The target was a bacterial mRNA interferase toxin of the RelE/StbE family, part of a type II toxin-antitoxin system.

Target sequence: MEFFPEAISDLKKVEKSVALRVLNKLKWISENFSEITPESLTGKLKGLFKLRVGNWRVIYSVDRKKKVIKIYMVAHRSKIYKF

The starting design was a helical minibinder of 94 residues: QSESESEERDELIRKIVRVVRAIIAVLKAAKHASKEAKMKAVKKVLASQAKSVSAEILALAVELLKDLFSDDDDDEDGELLDEIVKQALKKLLQ

Predicted complex (target, then binder):
């Protein structure tokens, strides 16, 4: 797994239990990518994938040449909707 | 495929994600503020980002932001985010 620096910063801001769940699921995806149907984004964003962990979302891509997943961000869905 | 294509894609994605992260940060900082105050804060961020990224990247950042947060229902928050970005892009393009 390759983490962009900003994604590492995102993970440091979440509760450790959430960060562990995210990392465990990402590890599983990196080991089993050929066997899963990941949730792809649409349009000009195709090639990016979304992982759901509760109300958390992780945006990642797969570099099939290097056989790594690249993690770009971790965001919480509900924190934006509090008006 | 090639390293050049991978690097270009990573660069594009990094620019898009940076804009999305900036929008999320101001919305989190203003989480108790009115819709109008949140819109004003997002407009300021988008104006700052437009100095370094294209209008296409800003539009893609809106699409990504919507995809992150409207995965279950078409709801009011998706429409708010669209409105915020449309107003900010309109100001930046004029």
């Amino acid at each position: 797994m390759e983490f962009f620096p900003e994604a590492i910063s995102d993970l440091k801001k979440v509760e450790k239990s959430v960060a562990l769940r995210v990392l465990n699921k990402l590890k599983w995806i990196s080991e089993n990518f050929s066997e899963i149907t990941p949730e792809s984004l649409t349009g000009k964003l195709k090639g990016l994938f979304k992982l759901r962990v509760g109300n958390w979302r992780v945006i990642y891509s797969v570099d099939r040449k290097k056989k790594v997943i690249k993690i770009y961000m971790v965001a919480h869905r509900s924190k934006i909707y509090k008006f | 495929q090639s390293e050049s294509e991978s690097e270009e894609r990573d660069e594009l994605i990094r620019k898009i994600v940076r804009v999305v992260r900036a929008i999320i940060a101001v919305l989190k900082a203003a989480k108790h503020a009115s819709k109008e105050a949140k819109m004003k804060a997002v407009k300021k961020v988008l104006a700052s980002q437009a100095k370094s990224v294209s209008a296409e990247i800003l539009a893609l950042a809106v699409e990504l932001l919507k995809d992150l947060f409207s995965d279950d229902d078409d709801d009011e928050d998706g429409e708010l985010l669209d409105e915020i970005v449309k107003q900010a892009l309109k100001k930046l393009l004029q």

The site spanned a strand surface around target I59, Y72 and M73, an early helix carrying E6 and D10, the loop holding L45, and the tail ending at F83. All structures and binding effects here came from calculation rather than experiment. Each candidate changed the binder's best design so far, called the template, and was compared with it.

## Candidate 1: V17->L

Binder V17, in helix 1, rested against target Y72 and M73. Changing it to leucine was predicted to be tolerated, and the template stayed. L17 met the same partners, suggesting that either aliphatic side chain suited this patch.

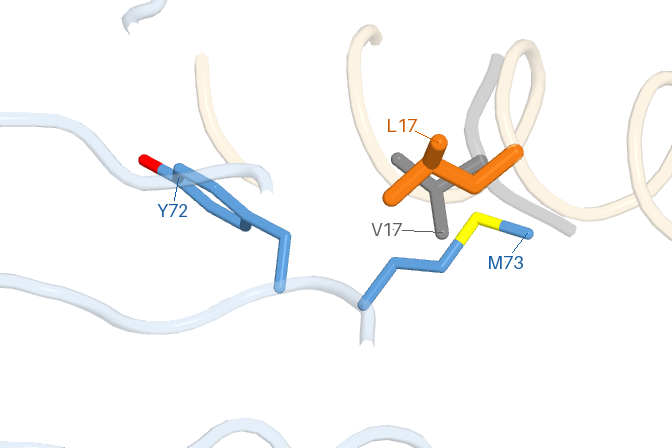
V17->L beside target Y72 and M73, with the old side chain gray, the new one orange and target residues blue. The close-ups each come from a single predicted structure, whose polar contacts are dashed; only those that persist from model to model count as bonds in the text.

## Candidate 2: L27->M

Further along helix 1, L27 only grazed target I80. The methionine version ranked about level and was not kept. M27 lay against target I80 and F83, but this extra nonpolar contact brought no evident benefit.

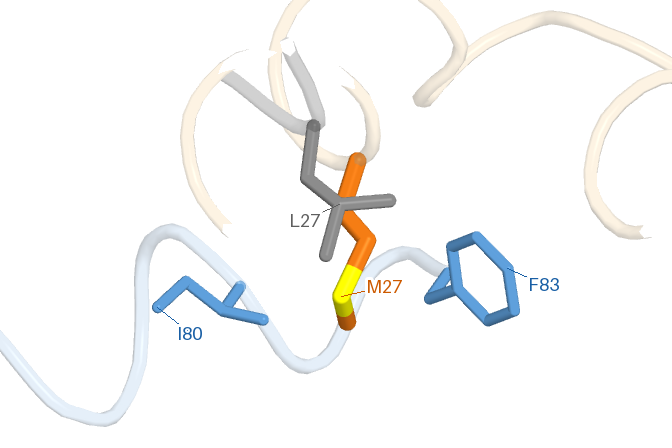
L27->M with target I80 and F83.

## Candidate 3: R9->A + I13->M

In helix 1, R9 hydrogen-bonded to the backbone of target G47, and I13 sat against target L48 and Y72. With both changed, the modelled interface deteriorated, so the template stood. A9 had no lasting contact, M13 additionally reached target F4, and binder D10 and V17 lost their contacts with target Y72. Either the missing arginine or the reshaped packing could have been responsible.

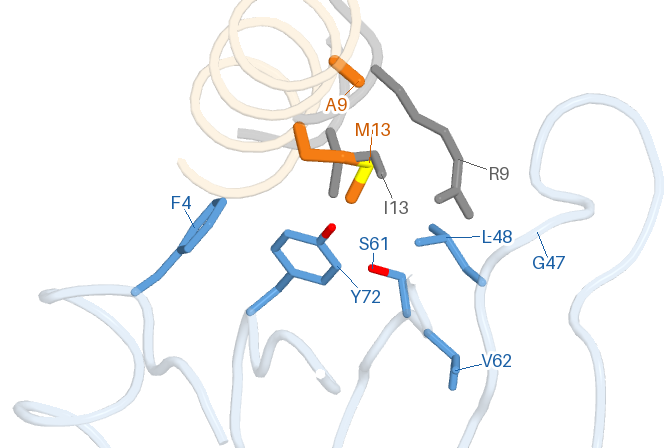
R9->A + I13->M among target F4, G47, L48, S61, V62 and Y72.

## Candidate 4: D10->G + E63->M

Binder D10, in helix 1, touched target F4, formed a salt bridge with K70 and hydrogen-bonded to Y72; binder E63, in helix 3, brushed target L45. The candidate ranked much like the template, which remained. G10 hardly reached target Y72, and M63 still only brushed L45. The aspartate's polar network therefore seemed dispensable, at least in this pairing.

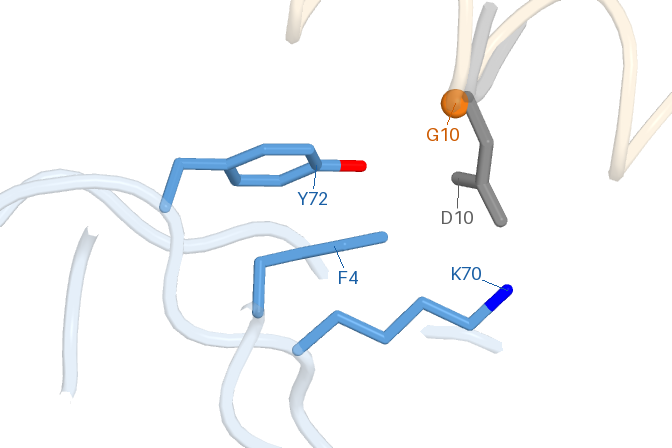
D10->G near target F4, K70 and Y72.

## Candidate 5: A59->E

A59, in helix 3, had no stable contact with the target. Glutamate here was predicted to be advantageous, and this candidate became the template. E59 made no stable contact either. Elsewhere, binder L27 and V42 gained packing with target F83, and binder D77 with target K82, while binder D72 lost its salt bridge to target R52. Any effect was presumably indirect, as the contacts offered no clear explanation.

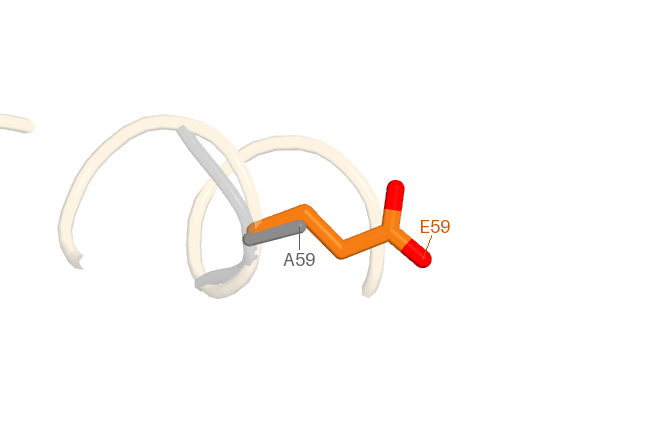
A59->E, with no target residue near enough to be drawn.

## Candidate 6: D72->P

D72, in the loop after helix 3, now formed a salt bridge with target R77. Proline left the ranking essentially unchanged and was not adopted. P72 had no persistent partner, and neighbouring binder D71 lost its bridges to target R52 and R57. These pairings may have counted for little, as is common for charges exposed to water.

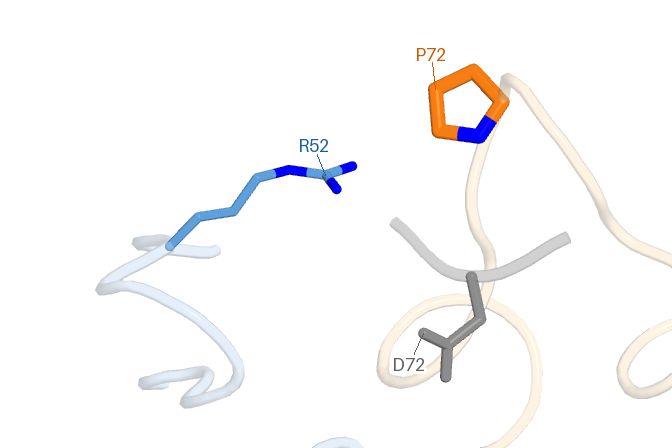
D72->P near target R52, with the old binder overlaid on the new pose.

## Candidate 7: L65->R + L68->P

Both positions lay in helix 3: L65 had no regular partner, whereas L68 nestled against target R57, I59 and M73. This candidate was expected to be a much weaker binder and was dropped. The pose shifted, with the backbone of R65 hydrogen-bonding to target R77 and P68 meeting target R52 instead of the leucine's partners. Proline plausibly disturbed the helix while removing hydrophobic packing, though the arginine's share could not be separated.

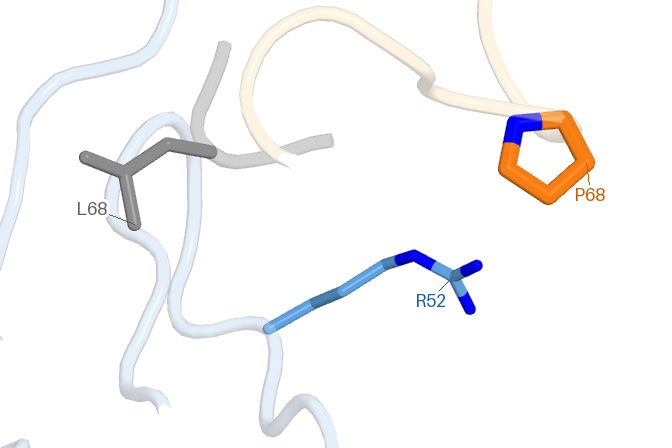
L68->P near target R52, with the old binder superimposed on the new pose.

## Candidate 8: D77->N + L81->F

In helix 4, D77 lay against target K82 and F83 and hydrogen-bonded to the latter's backbone; binder L81 also touched F83. The pair was predicted to be tolerated, without displacing the template. N77 retained only target K82, and F81 met target Y81. Helix 4 apparently could exchange partners along the tail at little cost.

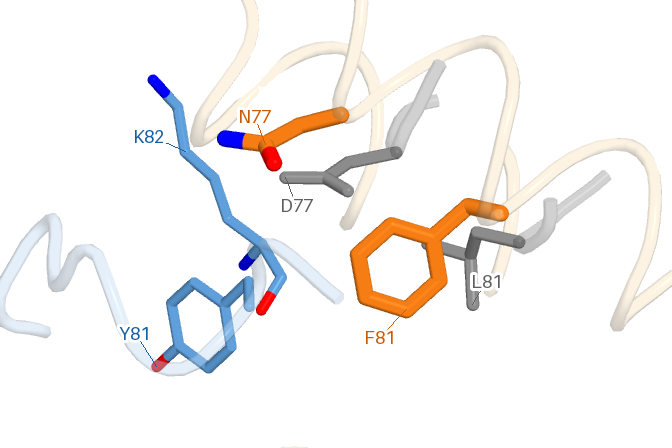
D77->N + L81->F by target Y81 and K82, with the old binder laid over the new pose.

## Candidate 9: L60->S + F69->Y

In helix 3, L60 leaned on target K44 and L45, and F69 on target R77. The modelled interface neither improved nor deteriorated, and the template stayed. S60 barely reached the leucine's partners, while Y69 kept target R77, added I80 and Y81, and hydrogen-bonded to the H76 backbone. A loss and a gain might have cancelled, or both might have been minor.

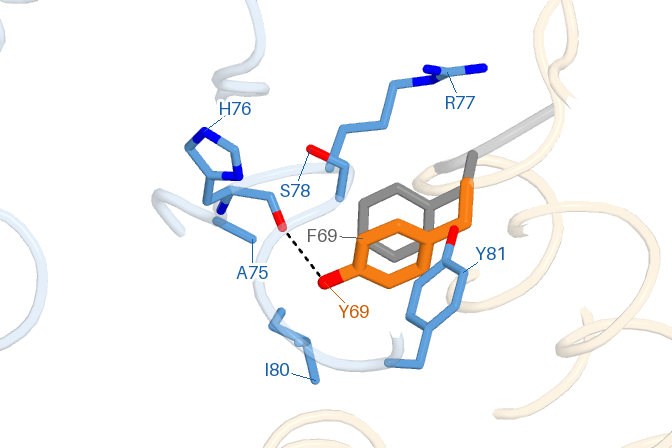
F69->Y among target A75, H76, R77, S78, I80 and Y81.

## Candidate 10: R14->L + D71->S

R14, in helix 1, lay across target F4 and Y72 and formed a salt bridge with E6. Binder D71, in the loop, bridged to target R52 and R57 and touched R77. Changing both gave a similar ranking, so neither was retained. L14 preserved contact with both aromatic rings, S71 hydrogen-bonded to target R77, and binder R21 picked up a bridge to target E6. At position 14, packing may have mattered more than positive charge.

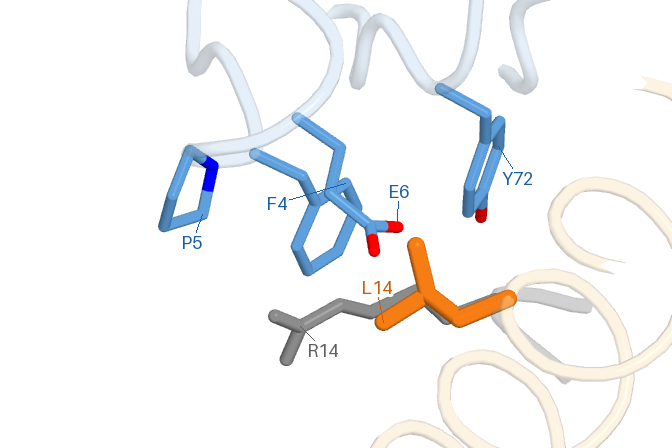
R14->L beside target F4, P5, E6 and Y72.

## Candidate 11: F69->Y + D77->N

Binder F69 touched target R77, while binder D77 contacted target K82 and F83, including a backbone hydrogen bond to F83. These changes were predicted to be tolerated together, leaving the template in place. Y69 met target Y81, and N77 kept K82 and the hydrogen bond. With L60 intact, tyrosine still showed no advantage, making a hidden gain in candidate 9 less likely.

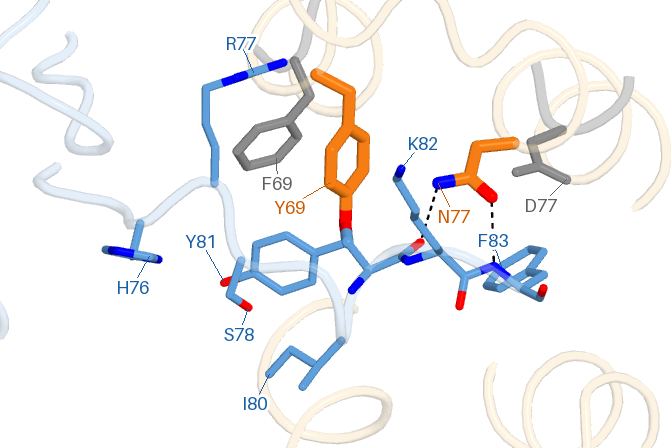
F69->Y + D77->N along target H76, R77, S78, I80, Y81, K82 and F83.

## Candidate 12: I24->R + K28->F

In helix 1, I24 only skimmed target M73, and K28 rested on target Y81. The modelled interface improved, and both changes entered the template. R24 hydrogen-bonded to the backbone of target H76, S78 and F83, while F28 lay against target I80, Y81 and K82. Binder L65, F69 and L81 also gained contact with target K79, although K35 and K38 lost their hold on the tail.

Arginine can donate hydrogen bonds to several carbonyls in a loop, and phenylalanine offers a broad nonpolar face. Together they probably secured the tail, but neither was tested alone.

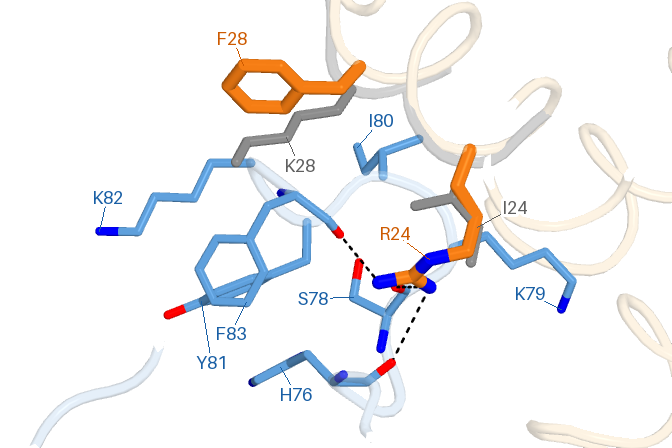
I24->R + K28->F with target H76, S78, K79, I80, Y81, K82 and F83.

## Candidate 13: R14->W + L64->M

Binder R14 still contacted target F4, E6 and Y72, and L64, in helix 3, sat against target L45 and I59. The candidate ranked far worse and was discarded. W14 touched only target F4, M64 met target L41 instead, and binder R24 lost its bonds to target S78 and F83. Both replacements remained able to make nonpolar contacts, so poor shape was a likely problem at one position or both.

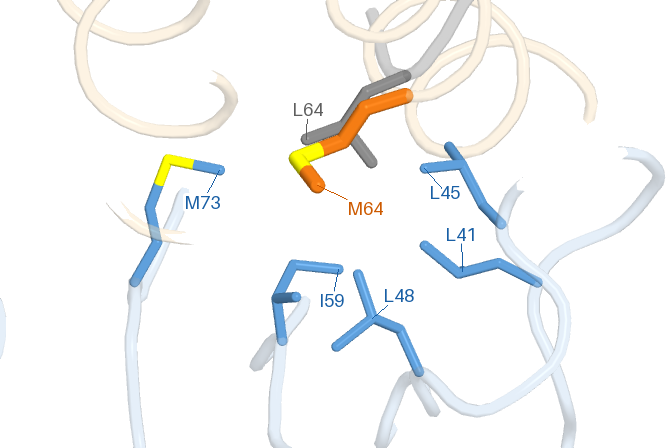
L64->M among target L41, L45, L48, I59 and M73.

## Candidate 14: V20->A

V20, in helix 1, pressed against target M73. The alanine version was expected to be a weaker binder, so valine stayed. A20 made no lasting contact, and binder L65 and D82 lost their interactions with target K79. Alanine was probably too short to cover the methionine.

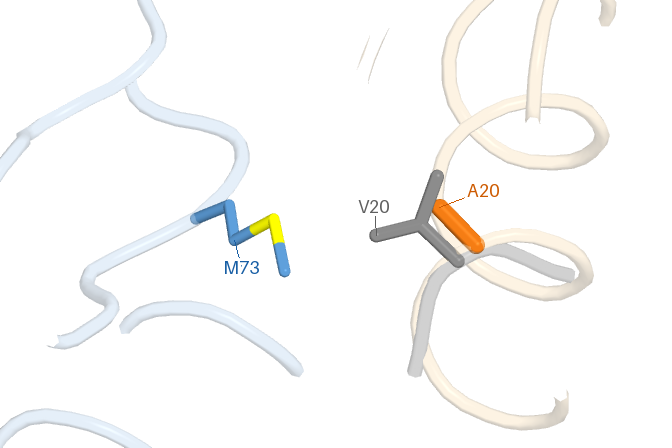
V20->A opposite target M73.

## Candidate 15: R14->E + F28->M

Binder R14 spanned target F4, E6 and Y72, while F28 covered target I80, Y81 and K82. Replacing both was predicted to be severely damaging, and the template held. E14 kept only target F4. M28 retained target I80 and Y81, adding a backbone hydrogen bond to I80, but lost K82; binder R24 again released target S78 and F83. Repulsion between E14 and target E6, a looser tail, or both could have explained this.

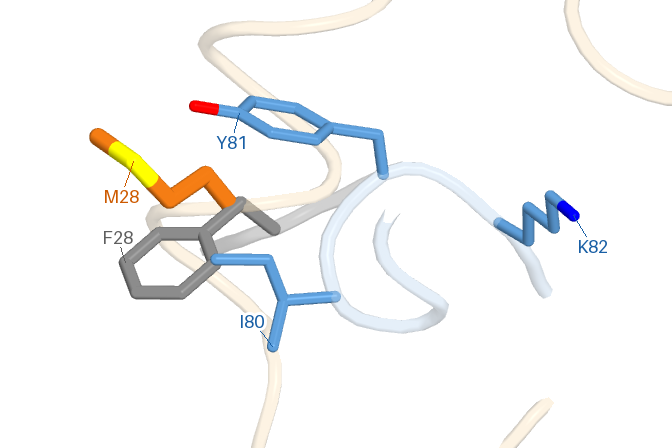
F28->M against target I80, Y81 and K82.

## Candidate 16: R14->W + F28->H

Here aromatic residues replaced R14, by target F4, E6 and Y72, and F28, on target I80 to K82. The modelled interface deteriorated sharply, and neither change was kept. W14 touched target F4, P5 and E6, H28 reached only target Y81, and binder R24 lost the same bonds as before.

Tryptophan and glutamate at 14 had each given up target Y72, which the tolerated leucine kept on an earlier template. That suggested the contact mattered, although position 14 never changed alone, and the smaller, more polar histidine could also have hurt.

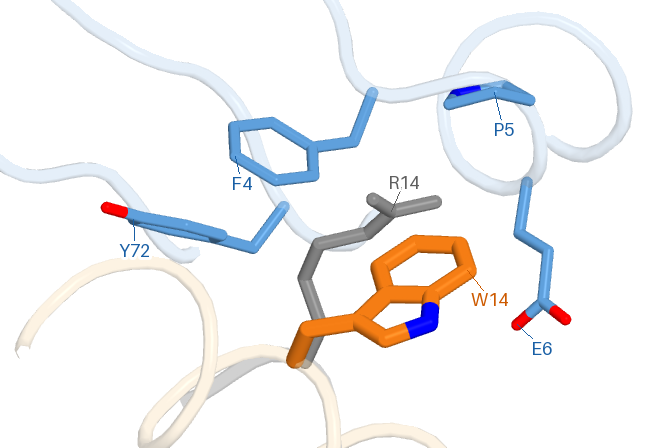
R14->W near target F4, P5, E6 and Y72.

## Candidate 17: K66->E

K66, in helix 3, made only glancing contact with target K79. Reversing its charge was predicted to be tolerated, and the template was unchanged. E66 remained just as marginal, apparently too peripheral to profit from the nearby lysine.

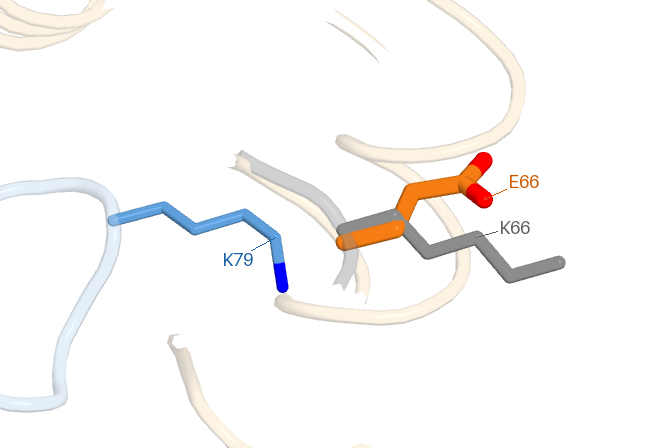
K66->E near target K79.

## Candidate 18: R21->A

R21, in helix 1, lay against target E6 and M73, formed a salt bridge with target D10 and hydrogen-bonded to the backbone of target Y72. With alanine, the design ranked far worse and was rejected. A21 held none of these partners, and binder R14, R24 and F28 lost contacts with target Y72, F83 and I80, respectively. The arginine probably anchored the helix through its combination of reach, charge and hydrogen bonding.

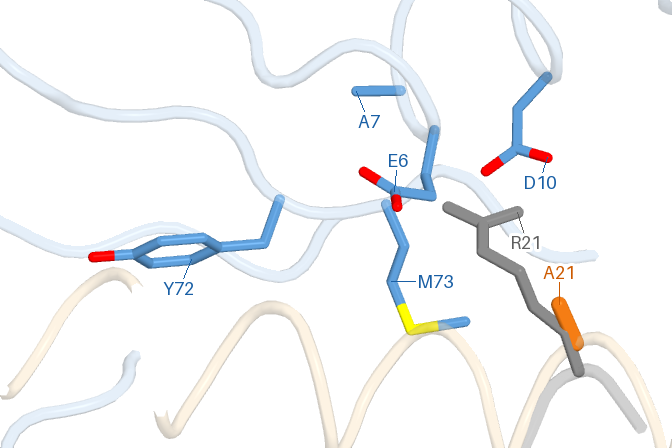
R21->A among target E6, A7, D10, Y72 and M73.

## What the target favored

The best design was candidate 12, carrying A59->E + I24->R + K28->F. It ranked far better than the start, with a confidently predicted interface.

Final sequence: QSESESEERDELIRKIVRVVRAIRAVLFAAKHASKEAKMKAVKKVLASQAKSVSAEILELAVELLKDLFSDDDDDEDGELLDEIVKQALKKLLQ

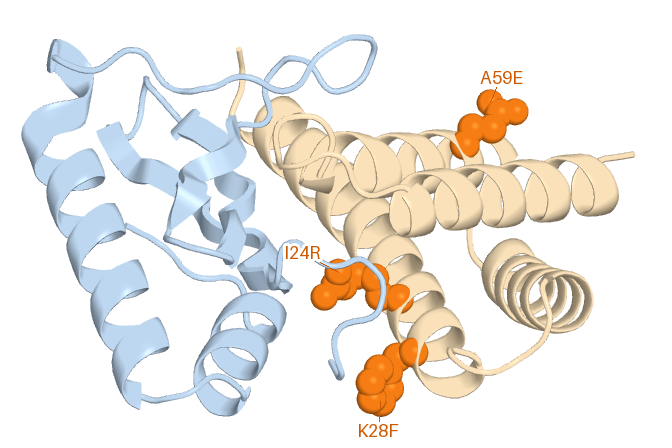
The whole final complex, with the target pale blue, the binder pale orange and side chains differing from the start as orange spheres.

The predictions favored a firmly seated helix 1. Single changes gave the clearest evidence: arginine at binder 21, facing target D10 and the Y72 backbone, and a nonpolar side chain at 20 large enough to reach target M73. Valine or leucine served at 17. Paired changes supported arginine at 24 for the tail's backbone, phenylalanine at 28 for target I80 to K82, and a residue at 14 that covered both target F4 and Y72.

In helix 3, the predictions favored keeping leucines at binder 64 and 68 against the patch around target I59, again on paired evidence. Glutamate at 59 helped without a clear reason. Charges at binder 10, 66, 71, 72 and 77 appeared negotiable, and extra contacts alone did not ensure a better ranking.

The models argued against alanine at binder 20 or 21 and, less directly, against proline at 68, tryptophan or glutamate at 14, and methionine or histidine at 28.